The target is RuvA, a Holliday junction branch migration subunit from a Clostridiales bacterium: MIGYLNGQLISFKDNTVLLNVNGVGYEINCTSSTTARLVNERGGEVYVYTAVREDGIYLFGFDNTDEKEMFLKLIGVSGVGPKCALSILSSLGASVTRSCILSQDVKTLSSVKGLGKKTAEKIIVELRGGLPVSEVAQSVPSENDKAVQALISLGFDRNSATKAVGLAVENGAKTLEEVITNALRNVR

The starting design is a 63-residue, three-helix minibinder: SEEARLIGRGMIRFVFSKSKDKKEALEMLRNDLKMFDELLESNDSESIKIIKKMLKKAIKILQ

On the target, one part of the site includes Phe12, Asp14 and the stretch from Ser32 to Arg42. Another includes Ser153 to Phe156 and Glu177 to Arg188, and the binder also reaches Ser90 and Ser91. All structures and all changes in binding described here are computed, and none has been checked by experiment.

## Step 1: Asp32

What happens with leucine in place of the binder's Asp32, which forms a salt bridge from helix 2 to target Arg42?

The mutant scores below the starting design, which remains the running best. Leucine rests against target Asn40 and the salt bridge disappears, suggesting that a nonpolar contact is a poor trade for this charge pair.

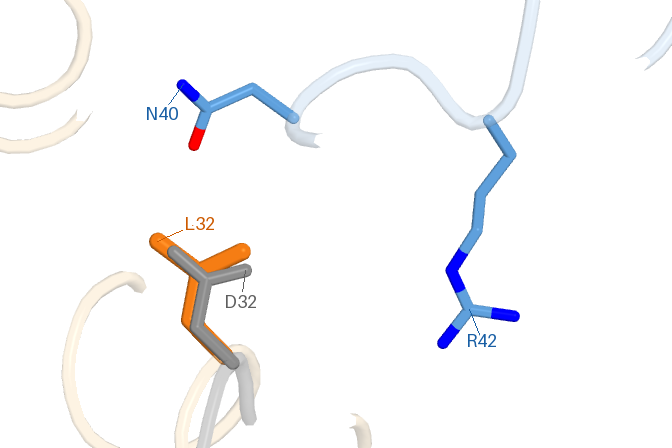
Leucine (orange, the new side chain) in place of Asp32 (gray, the old), with target Asn40 and Arg42 in blue. Here and below, any dashes link polar atoms that lie close in one sampled model; the text goes by what most predictions agree on, which may be fewer bonds.

## Step 2: Asn43

Binder Asn43 sits in a loop without lasting target contact, so what does glutamate in its place do?

It is predicted to be tolerated, with no gain, and is not kept. Glutamate finds no steady partner either, which probably explains the indifference.

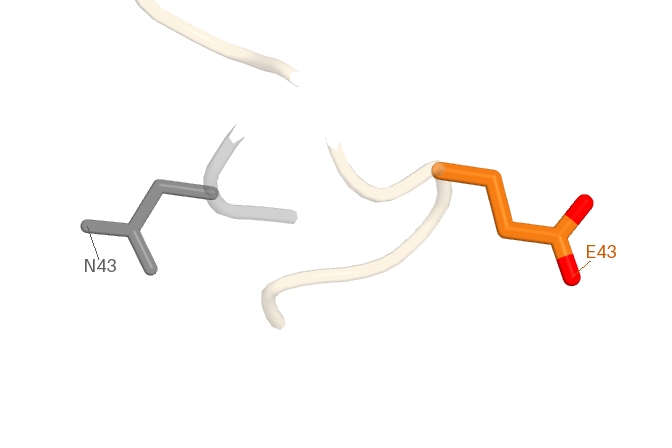
Glutamate in place of Asn43, with the old binder overlaid on the new pose and no target residue near enough to draw.

## Step 3: Leu6 and Met11

On helix 1, Leu6 touches target Ser90 and Ser91, and Met11 touches target Ala36, Val39 and Asn40. How does the binder fare with lysine in place of Leu6 and leucine in place of Met11?

It scores far below the running best and is discarded. The binder can no longer be placed reliably on the target. Burying a charge or introducing a branched side chain could spoil the fit, but the two effects cannot be separated.

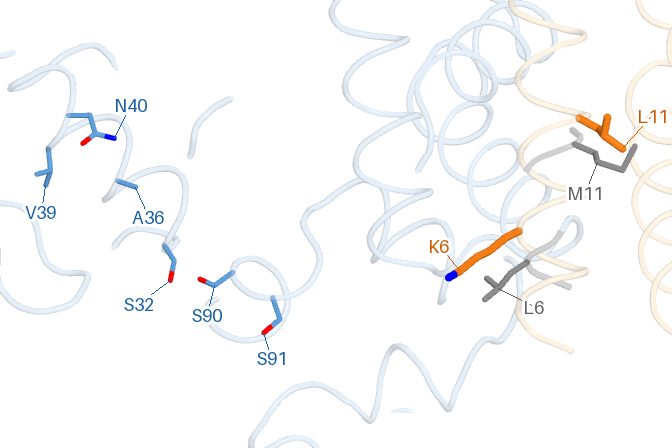
Lysine in place of Leu6 and leucine in place of Met11, with target Ser32, Ala36, Val39, Asn40, Ser90 and Ser91.

## Step 4: Gly10

What about alanine in place of Gly10, a helix 1 residue that just grazes target Ala36?

The two designs score about level, so glycine stays. The added methyl group meets target Ser32 while binder Met11 loses its packing against target Asn40, perhaps an even exchange.

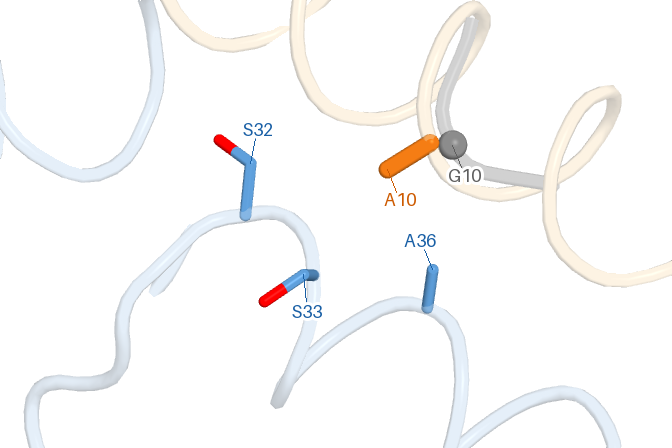
Alanine in place of Gly10, with target Ser32, Ser33 and Ala36.

## Step 5: Met35

Met35, on helix 2, lies against target Val39 and Arg42. What follows from phenylalanine in its place?

The mutation is predicted to be advantageous, and this design becomes the running best. Phe35 touches target Leu9 and Arg42, and elsewhere binder Ser1 gains a hydrogen bond to target Asp14. A flat, rigid ring may offer arginine a better surface than flexible methionine does.

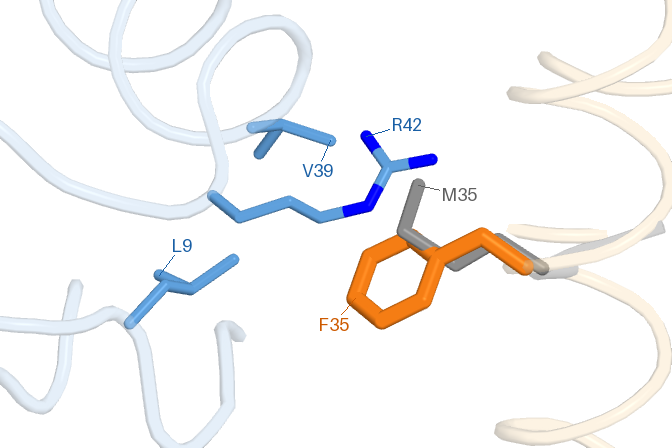
Phenylalanine in place of Met35, with target Leu9, Val39 and Arg42.

## Step 6: Leu6

How does phenylalanine do in place of Leu6, where helix 1 meets target Ser90 and Ser91?

It is predicted to be damaging, so leucine stays. The ring touches the same two serines, and the contacts alone do not explain the loss. Its bulk may suit these small polar residues poorly.

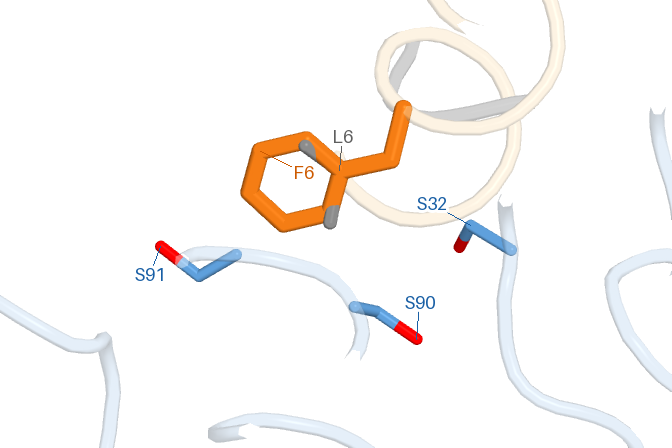
Phenylalanine in place of Leu6, with target Ser32, Ser90 and Ser91.

## Step 7: Phe35

What if the binder has glutamate in place of Phe35, the ring beside target Leu9 and Arg42?

This variant scores below the running best and is dropped. Glutamate forms a salt bridge with Arg42 but leaves Leu9, and hydrogen bonds from binder Ser1 and Met11 to the target vanish. A charge pair apparently cannot make up for the aromatic surface here.

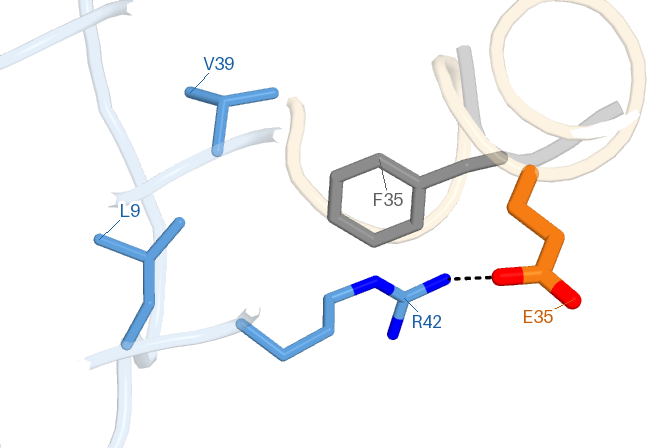
Glutamate in place of Phe35, with target Leu9, Val39 and Arg42.

## Step 8: Lys18 and Ser19

Lys18 ends helix 1 and brushes target Glu41, while the backbone of loop residue Ser19 hydrogen-bonds to target Arg185. What comes of leucine in place of Lys18 and alanine in place of Ser19?

The pair is predicted to be damaging and is not kept. Leu18 has no stable partner, Ala19 only skims Arg185, and binder Arg13 loses packing against target Val187 and Arg188. The end of the helix may sit less well, though neither mutation can be singled out.

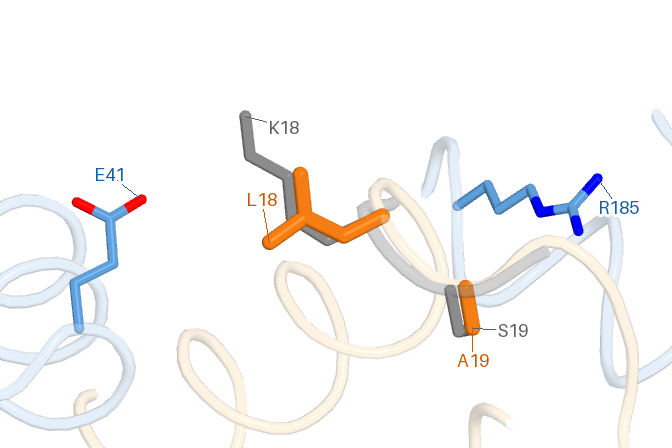
Leucine in place of Lys18 and alanine in place of Ser19, with target Glu41 and Arg185.

## Step 9: Arg13 and Phe14

On helix 1, Arg13 touches target Val187 and Arg188 and hydrogen-bonds to the Val187 backbone, while Phe14 covers target Arg37, Asn40 and Glu41. What do glutamate in place of Arg13 and leucine in place of Phe14 do?

Together they score below the running best, which stands. Glu13 touches target Phe156, Val187 and Arg188 without that hydrogen bond, and Leu14 touches target Ala36, Arg37 and Asn40. Bonds from the binder's backbone to target Asn40 and Arg185 also go. These lost bonds may account for the result, and either mutation could be responsible.

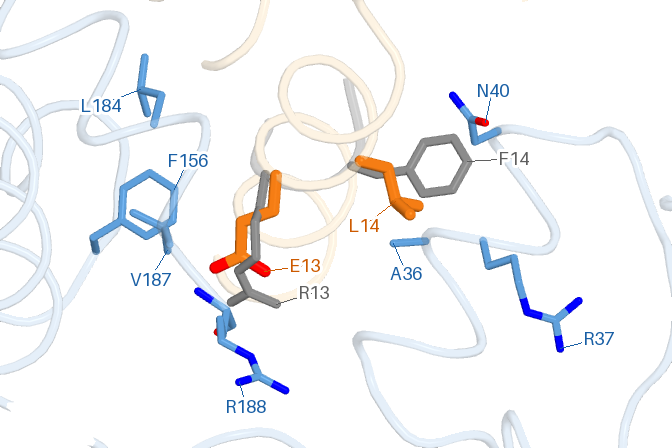
Glutamate in place of Arg13 and leucine in place of Phe14, with target Ala36, Arg37, Asn40, Phe156, Leu184, Val187 and Arg188.

## Step 10: Ile7 and Phe35

Ile7, on helix 1, nestles among target Asp14, Asn15, Ser32 and Thr35, and Phe35 meets target Leu9 and Arg42. What happens with methionine in place of each?

The change is predicted to be severely damaging and is rejected. No trustworthy binding arrangement emerges. Since the starting design docks with Met35, losing Ile7 plausibly contributes, but that mutation is not tested alone.

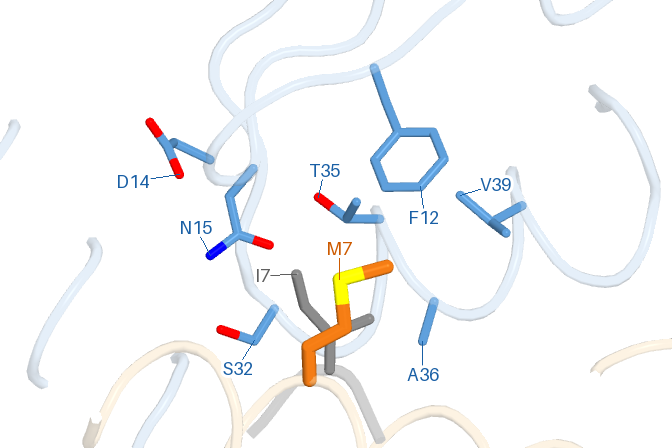
Methionine in place of Ile7, with target residues including Asp14, Asn15, Ser32 and Thr35.

## Step 11: Lys20

What is the effect of glutamate in place of Lys20, a binder loop residue in only glancing contact with target Arg185?

The charge reversal is predicted to be tolerated but brings no benefit, so lysine stays. Glutamate also hardly reaches Arg185, and the opposite charges probably meet too loosely to matter.

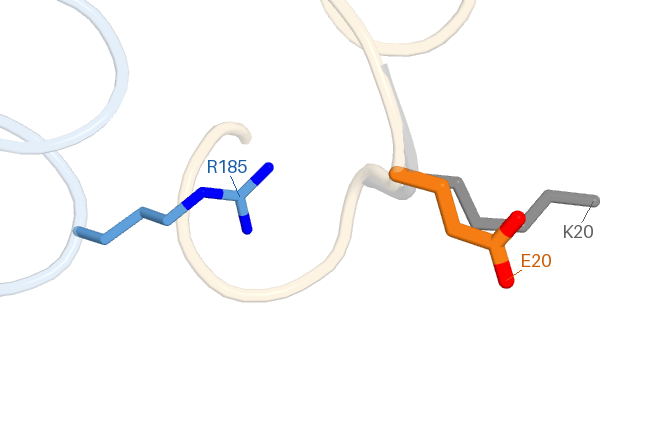
Glutamate in place of Lys20, with target Arg185.

## Step 12: Phe35

How does tryptophan fare in place of Phe35, which leans on target Leu9 and Arg42?

It scores about the same as the running best, and phenylalanine is retained. Tryptophan keeps the Arg42 contact and gives up Leu9. Set beside methionine and glutamate, this suggests that a ring against Arg42 matters more than reaching Leu9.

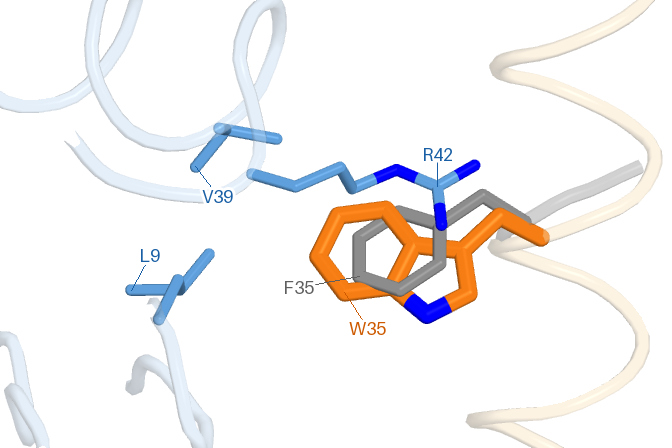
Tryptophan in place of Phe35, with target Leu9, Val39 and Arg42.

## Step 13: Phe14

What does glutamine do in place of Phe14, where helix 1 faces target Arg37, Asn40 and Glu41?

The design scores above the running best and replaces it. Gln14 hydrogen-bonds to target Asn40 and to the backbone of Ser33 and Arg37, while lying against Ala36 and Arg37. Binder Lys18 also gains a salt bridge with target Glu41. The amide likely satisfies polar groups that a hydrocarbon side chain can only cover.

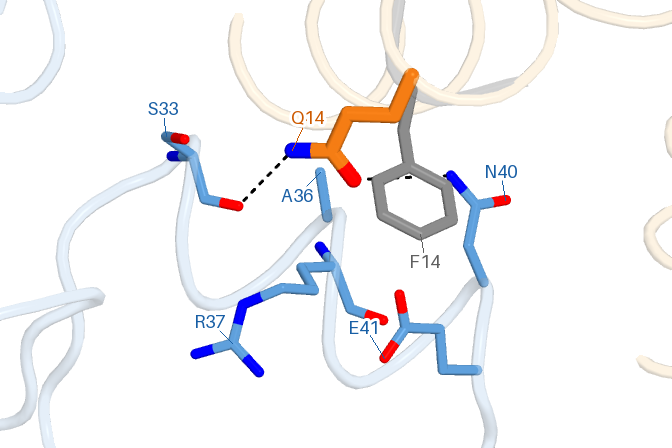
Glutamine in place of Phe14, with target Ser33, Ala36, Arg37, Asn40 and Glu41.

## Step 14: Phe16 and Ser17

Late in helix 1, Phe16 rests on target Thr181, Leu184 and Arg185, and its backbone hydrogen-bonds to Arg185, which binder Ser17 scarcely reaches. What about methionine in place of Phe16 and asparagine in place of Ser17?

The pair is predicted to be advantageous and is carried forward. Met16 preserves the old contacts, Asn17 adds packing and a hydrogen bond to the Arg185 backbone, and binder Arg13 settles against target Arg185 and Asn186. A closer fit around Arg185 is a plausible cause, with the credit belonging to the pair.

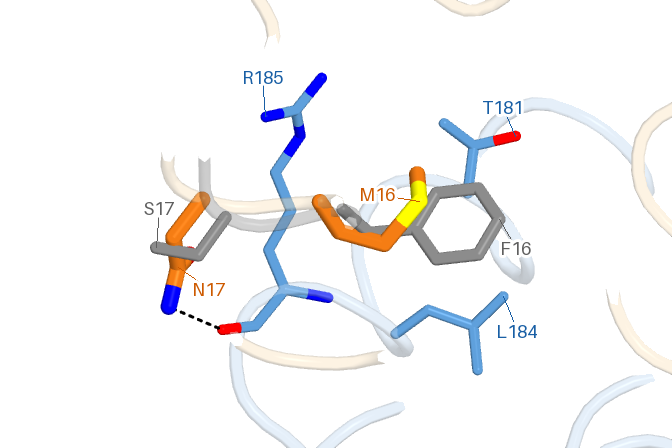
Methionine in place of Phe16 and asparagine in place of Ser17, with target Thr181, Leu184 and Arg185.

## Step 15: Lys57

Lys57, on helix 3, hydrogen-bonds to the backbone of target Ser153. What results from alanine in its place?

The mutant scores roughly level with the running best and is not adopted. Alanine loses the bond but touches target Leu154, so the bond may be worth little or be offset by that packing.

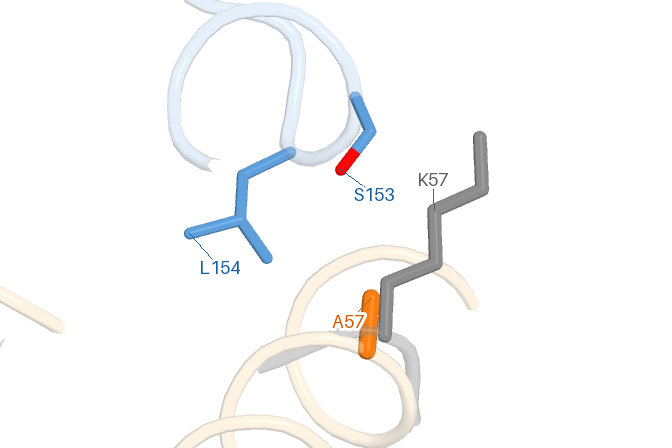
Alanine in place of Lys57, with target Ser153 and Leu154.

## The overall best

Which design comes out on top?

The one from step 14, carrying Gln14, Met16, Asn17 and Phe35, scores far above the start and has a confidently modelled interface: SEEARLIGRGMIRQVMNKSKDKKEALEMLRNDLKFFDELLESNDSESIKIIKKMLKKAIKILQ

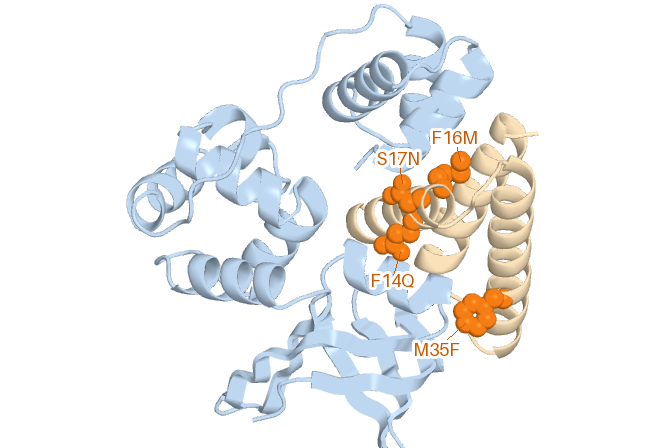
The final complex, with the target pale blue, the binder pale orange and the side chains that differ from the start as orange spheres.

What does this target want from a binder?

The predictions favor a first helix that spans both parts of the site. Leu6, Ile7 and Met11 supply nonpolar packing, Gln14 offers an amide to target Asn40 and the nearby backbone, and Arg13, Met16 and Asn17 hold the target's C-terminal end through packing and backbone hydrogen bonds. On helix 2, they favor meeting target Arg42 with both an acid at binder position 32 and an aromatic ring at 35. Binder positions 10, 20, 43 and 57 each accept the one substitution tried.

The predictions argue against phenylalanine at binder position 6, leucine at 32 and glutamate at 35. They also disfavor the paired mutations tried at 13 and 14 and at 18 and 19, and most strongly those at 6 and 11 and at 7 and 35, both of which alter the nonpolar face of helix 1.